Designing a minibinder against a diguanylate cyclase

A phenylalanine lies on one strand of this target, offering a binder its flat, nonpolar ring, with other hydrophobic side chains and polar loops nearby. The target is a diguanylate cyclase from Pseudoramibacter porci, possibly a single domain of it, and the binder has 81 residues. Nothing here was measured: all structures and effects on binding come from a model's predictions.

Target sequence: MRRISSTGRKNVICILADVNGLHEKNNQEGHAAGDVMLQAVAVAMAEAFGRENTFRFGGDEFVSIVFDTPRSDIEKRVEAVKKKLEDMGYFVSYGMAEKLTGGINSDRMLMEAEKQMREAKACFYSNPENSRCARLSENVNKSETL

Starting binder: PPRKIMRFEMPIDDGEVDSDLFELIVEEARKALRGRDATLRAFVEDGSFVIEVEAESLENVKVAIEVYDIIKTLIERRARQ

A model of the two together, with the target as the first chain:
Amino acid sequence: MRRISSTGRKNVICILADVNGLHEKNNQEGHAAGDVMLQAVAVAMAEAFGRENTFRFGGDEFVSIVFDTPRSDIEKRVEAVKKKLEDMGYFVSYGMAEKLTGGINSDRMLMEAEKQMREAKACFYSNPENSRCARLSENVNKSETL
Amino acid sequence: PPRKIMRFEMPIDDGEVDSDLFELIVEEARKALRGRDATLRAFVEDGSFVIEVEAESLENVKVAIEVYDIIKTLIERRARQ
């Protein structure tokens, strides 16, 4: 339930999340283990951002959308989710975008969050211990240094 | 992926939204949803003007953001007059 007021914060924040290593988990430990991992991520995000605000899409991606809440508060919640899941052995790449009233449209907002998420994922897989695949090609947007 | 409802309430007692502004908000929201796989319902319930949007996961997120932006923009325009 969302109440709208002219005196509110007047922002929207989306948090996009992509579960790292789901395919490897499924291959090594079976789909039941991968499902447990996905459920843990879904629960953690729903607890942090609200069940009604949290959506799963694709096989391993989630988005939460929060209205009228300070960015710094949302950043703290994302870090708490990250730590909670890492304590369970689950690693997730996050992207975040904020829109003020009259700002960028929803497609642009999601593109910005996706870009940040892809950068986090590339950083995660640049460490050989985190992946068997040579996913250094996912650092392409960094390698376009001028 | 399951369909979800995003609900926006505009309390009438706040005095920020009257029937004319609500109708404008709904009209603009329906325009924004034209051609999209989403449904919009608009009604009065329990002392509030209500907009509900229903769609699949990611489409619901996109539409909810746009509907929110329309609501806030039109309320702010009214307040600036």

That phenylalanine is the target's F55. The starting binder meets the site mainly with its first strand and second helix. Each step makes one or two substitutions in the running best, initially this starting design, and is judged against it.

Step 1 changes V to Y at position 61, and predicted affinity is lower. In the binder's second helix, the valine rests against the target's F55 and V63. The tyrosine instead meets target residues L16, F57 and L110 and hydrogen bonds to the target's E61, with the binder in a different pose. The ring is probably too large for the valine's space. The starting design stays.

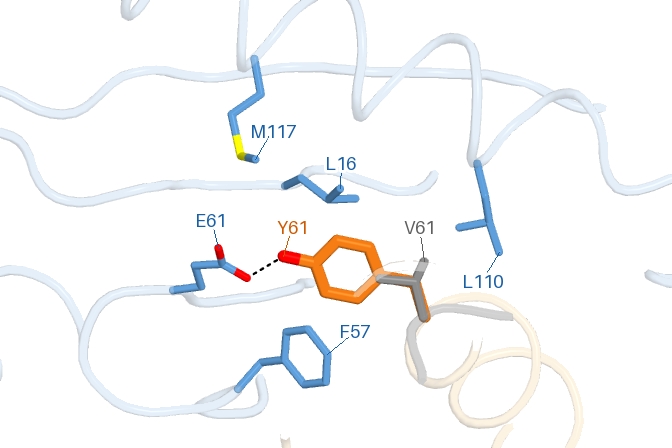
V to Y at position 61 near target L16, F57, E61 and L110, with the old binder laid onto the new pose, the old side chain gray, the new one orange and target residues blue. These views use one predicted model apiece and draw its polar contacts as dashes; only those that persist from model to model count as bonds in the text.

Step 2 pairs Y to R at position 68 with D to T at position 69. This variant is less likely to bind, by the model. On the second helix, Y68 lies against the target's I4, V12, F67 and D68, hydrogen bonding to the last and to the N11 backbone, while the binder's D69 engages target K99 and G102. Afterward the pose differs: arginine reaches the target's N53, I65 and F67, and threonine meets only F67. Either substitution could be responsible, and neither is kept.

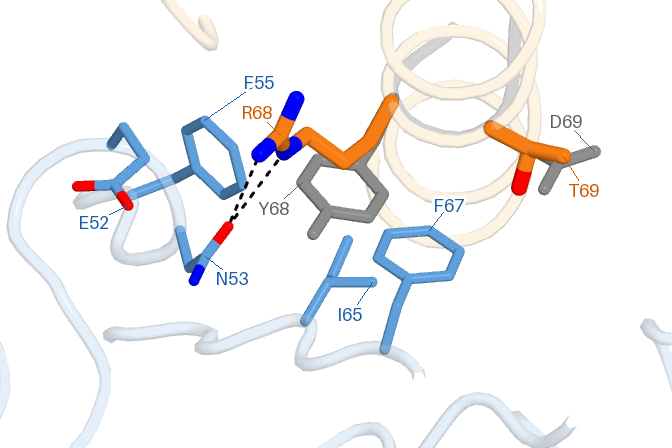
Y to R at position 68 and D to T at position 69 near target N53, I65 and F67, with the old binder laid onto the new pose.

Step 3 combines F to I at position 8 with E to D at position 76, and is predicted to strengthen binding. On the first strand, position 8 trades the target's R2 and F67 for I4. On the second helix, the shorter acid keeps the salt bridge to target K10. The binder's D69 also gains hydrogen bonds to the backbone of target G103 and I104, and Y68 reaches target T101. The helix may sit better against this loop, though neither substitution can claim the credit alone. Both enter the running best.

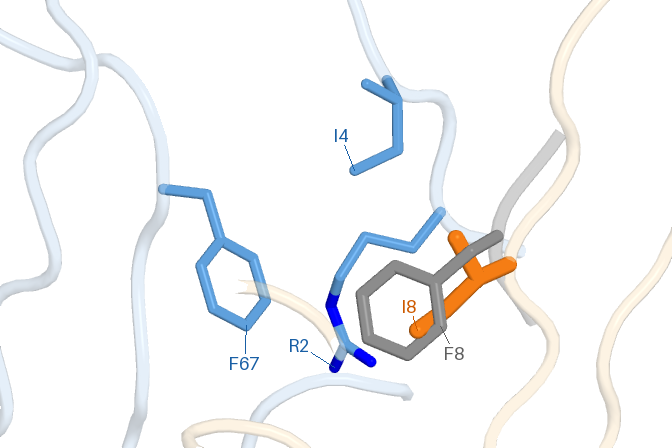
F to I at position 8, with target R2, I4 and F67.

In step 4, M to H at position 6 leaves predicted affinity about the same. Both side chains extend from the first strand to the target's F55 and I65, so a more polar ring seems able to do the methionine's job. The methionine stays.

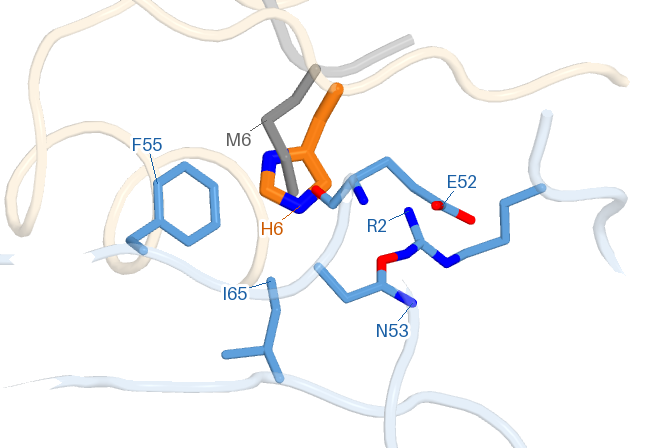
M to H at position 6, with target R2, F55 and I65.

Step 5 makes M to W at position 6 and Y to K at position 68, and the model finds the result less likely to bind. Tryptophan keeps the target's F55 but loses its I65. Lysine keeps target F67 and hydrogen bonds to N53, giving up the target's I4, V12, T101 and D68 as the pose shifts. As in step 2, a flexible, positive side chain seems a poor replacement for the broad ring, but both tests include a second substitution. The pair is dropped.

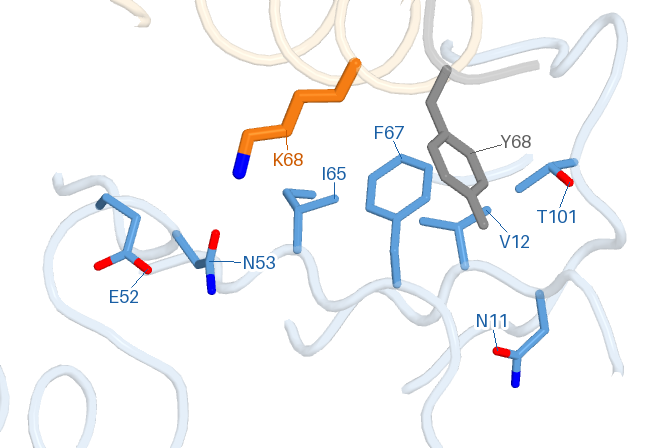
Y to K at position 68, with target V12, N53, F67 and T101.

With N to Q at position 60, step 6 brings no real change in predicted affinity. The asparagine, on the second helix, touches the target's F55, whereas the longer glutamine finds no lasting partner. The amide apparently contributes little against that ring. The running best is unchanged.

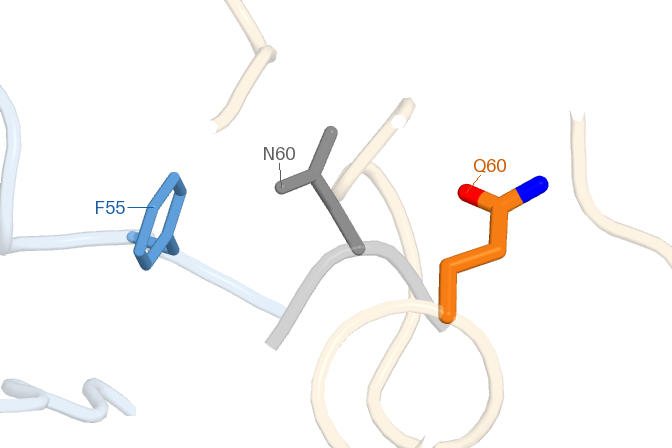
N to Q at position 60, with target F55.

Step 7 joins I to K at position 8 with D to I at position 69, and predicted affinity is far lower. The model cannot place this binder reliably, so there are no new contacts to read. Beforehand, the binder's I8 touches target I4, and D69 hydrogen bonds to the backbone of target G102, G103 and I104. An isoleucine side chain cannot make such bonds, which is a plausible cause, although the lysine may also matter. Both are discarded.

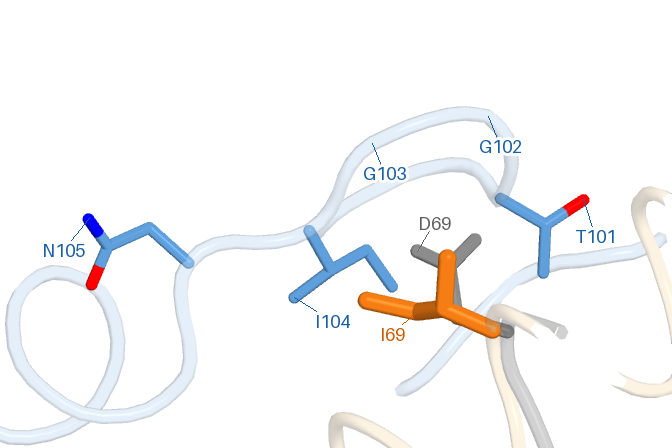
D to I at position 69 beside target T101 through N105, with the variant laid onto the earlier design's pose.

Step 8, E to K at position 66, leaves the binder about as likely to bind, by the model. The glutamate on the second helix hydrogen bonds to the target's S106, while lysine only grazes S106 and D107. The binder's R36 gains a salt bridge to target D107, perhaps compensating, and some contacts with the target's N-terminus disappear. The glutamate is retained.

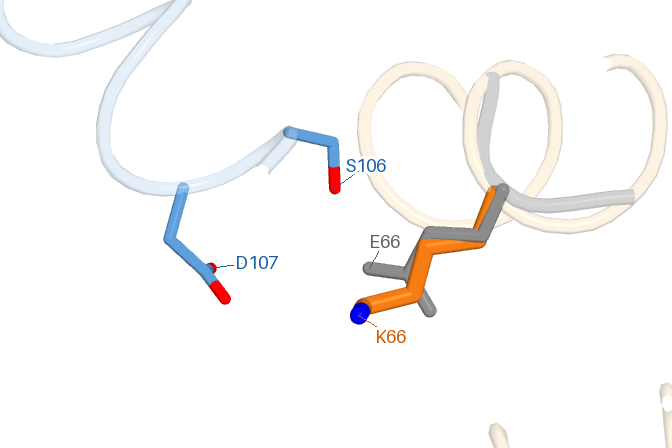
E to K at position 66, with target S106 and D107.

Step 9 changes N to L at position 60 and is predicted to strengthen binding. The partner is still the target's F55, but a hydrocarbon side chain now lies against it. Leucine likely suits the aromatic surface better than either asparagine or glutamine, and it also favors a helix more than asparagine does. L60 joins the running best.

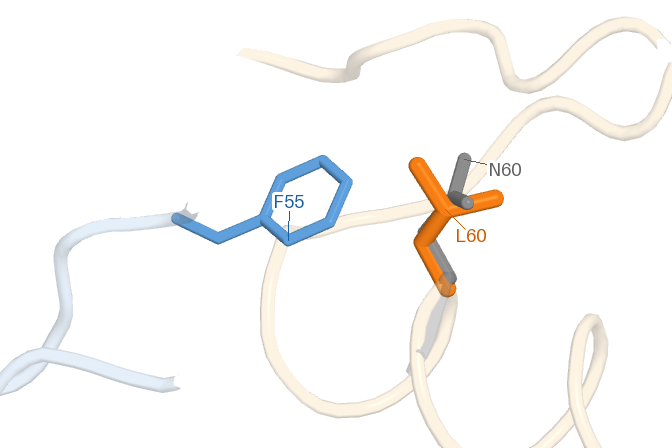
N to L at position 60, with target F55.

Step 10 changes S to V at position 57 and is predicted to weaken binding. The serine, in the second helix, hydrogen bonds to the backbone of target R56. Valine exchanges this bond for contact with the target's F55 and F57, while the binder's V61, I65 and Y68 lose target F55, I104 and T101, respectively. In this design the new nonpolar contact apparently does not repay those losses, and the serine stays.

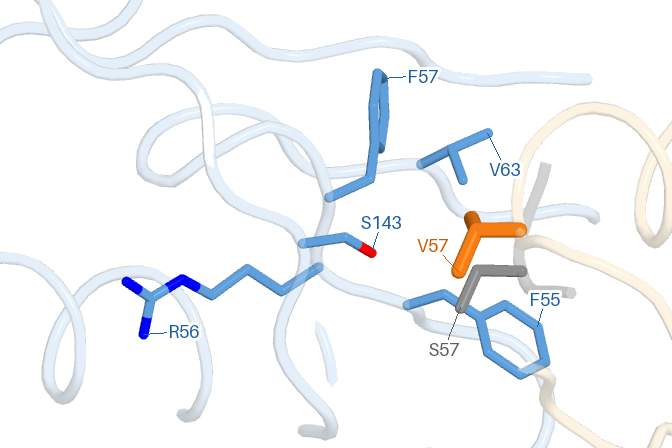
S to V at position 57, with target F55, R56 and F57.

In step 11, D to E at position 20 makes little difference to predicted affinity. Neither acid, on the binder's first helix, keeps any contact with the target, so a neutral result is unsurprising. The substitution is not carried forward.

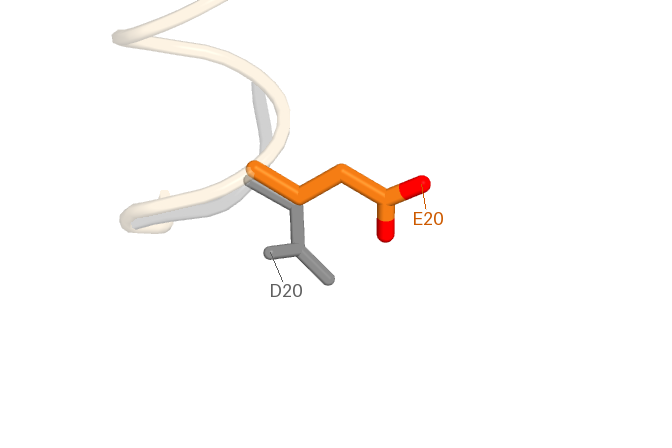
D to E at position 20, with no target residue close enough to be drawn.

Step 12 makes T to V at position 73, and the binder is much less likely to bind, by the model. The threonine, on the second helix, just brushes the target's G102, and the similarly sized valine just brushes T101. The hydroxyl may matter beside this polar loop, but the contacts do not explain so large a drop. The threonine remains.

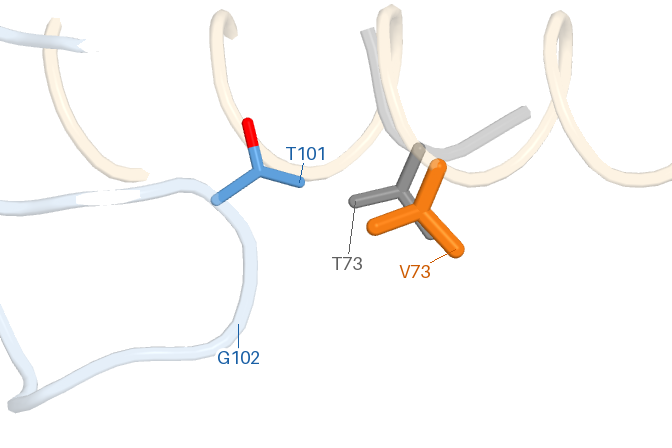
T to V at position 73, with target T101 and G102.

Step 13 combines M to S at position 6 with L to K at position 58, and predicted affinity is essentially unchanged. Serine gives up the target's F55 and I65 and hydrogen bonds to its R2. On the second helix, lysine preserves the leucine's contact with target F57, presumably through its hydrocarbon stem, and adds a salt bridge to target E114. Gains and losses may cancel, and neither substitution is adopted.

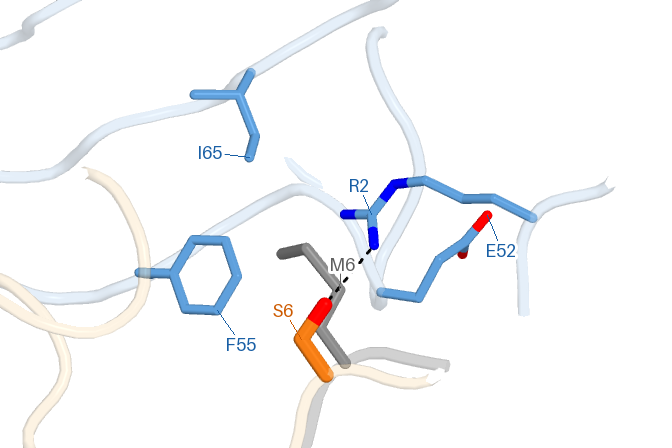
M to S at position 6, with target R2, F55 and I65.

Step 14, L to G at position 58, is predicted to weaken binding sharply. The model finds no dependable placement for the variant. Leucine and lysine both reach the target's F57, whereas glycine has no side chain to offer and tends to destabilize helices. Either effect could account for the result, and the leucine stays.

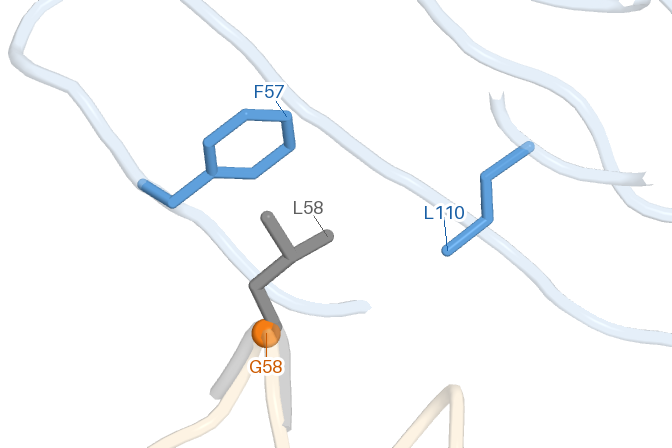
L to G at position 58 near target F57 and L110, with the variant laid onto the earlier design's pose.

Step 15 changes K to Q at position 72, and predicted affinity is higher. The lysine, on the second helix, touches the target's I4 and T101, hydrogen bonds to its S5 backbone and forms a salt bridge with its D68. Glutamine keeps only T101 of these and adds target K10, which the binder's Y68 now reaches too. A neutral amide may be a better neighbor for that positive residue, despite the lost bonds and reduced contact with the target's N-terminus. Q72 enters the running best.

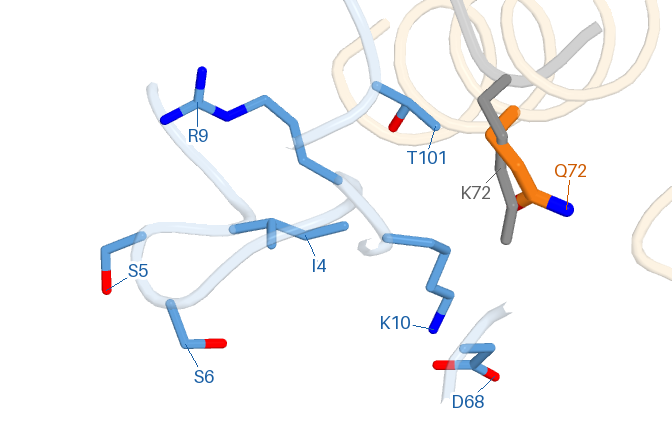
K to Q at position 72, with target I4, S5, K10, D68 and T101.

Step 16 pairs S to V at position 57 with A to S at position 64, and this binder is more likely to bind, by the model. Valine again trades the bond to the target's R56 backbone for its F55 and F57, and the binder's V61 again loses F55. Position 64, also on the second helix, only skims target F67 before and after. Valine alone lowers predicted affinity in step 10, so the difference may come from S64, from the Q72 now present, or from their combination. The contacts do not settle which. Both substitutions are kept.

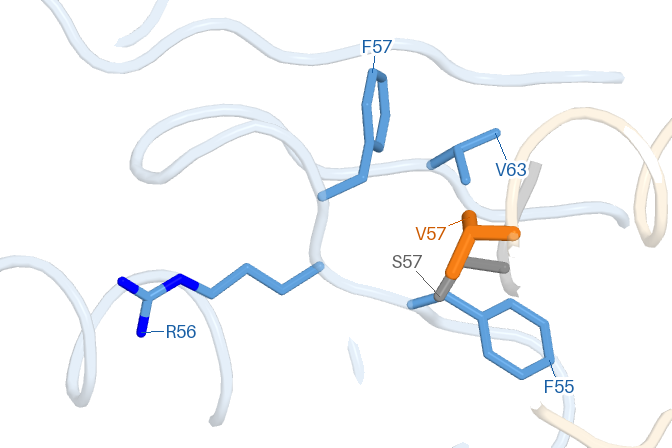
S to V at position 57, with target F55, R56 and F57.

This design is the overall best, with a confidently modelled interface and far higher predicted affinity than the start. It carries I8, V57, L60, S64, Q72 and D76.

Final binder: PPRKIMRIEMPIDDGEVDSDLFELIVEEARKALRGRDATLRAFVEDGSFVIEVEAEVLELVKVSIEVYDIIQTLIDRRARQ

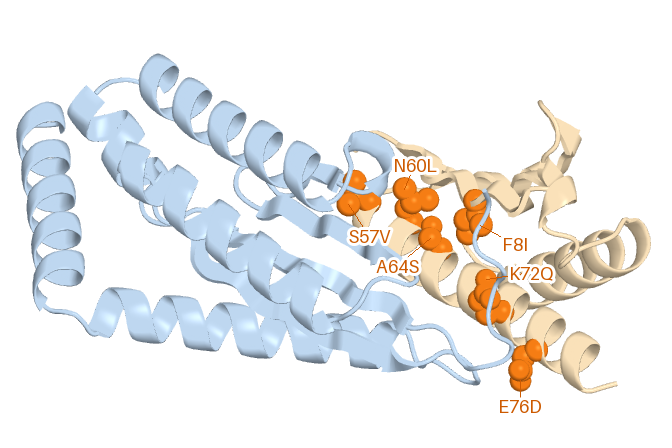
The whole final complex, with the target pale blue, the binder pale orange and side chains that differ from the start as orange spheres.

The predictions favor a helix that covers the target's hydrophobic strands with aliphatic side chains. Binder L60 belongs against target F55, a compact V61 against V63, and a side chain with some hydrocarbon length at position 58 against F57. The binder's I65 meets target I65, I104 and M109. Valine at binder position 57 is favored only in the company of S64 and Q72.

Farther along the helix, the model prefers keeping Y68 against the target's V12 and F67, D69 bonded to the target backbone from G102 to I104, a neutral Q72 beside target K10, and threonine at position 73. The binder's K62 pairs with target D107, while binder positions 6, 20 and 66 tolerate some change. The predictions argue against tyrosine at position 61, glycine at 58 and valine at 73 and, on the evidence of paired substitutions only, against replacing the ring at 68 or the aspartate at 69.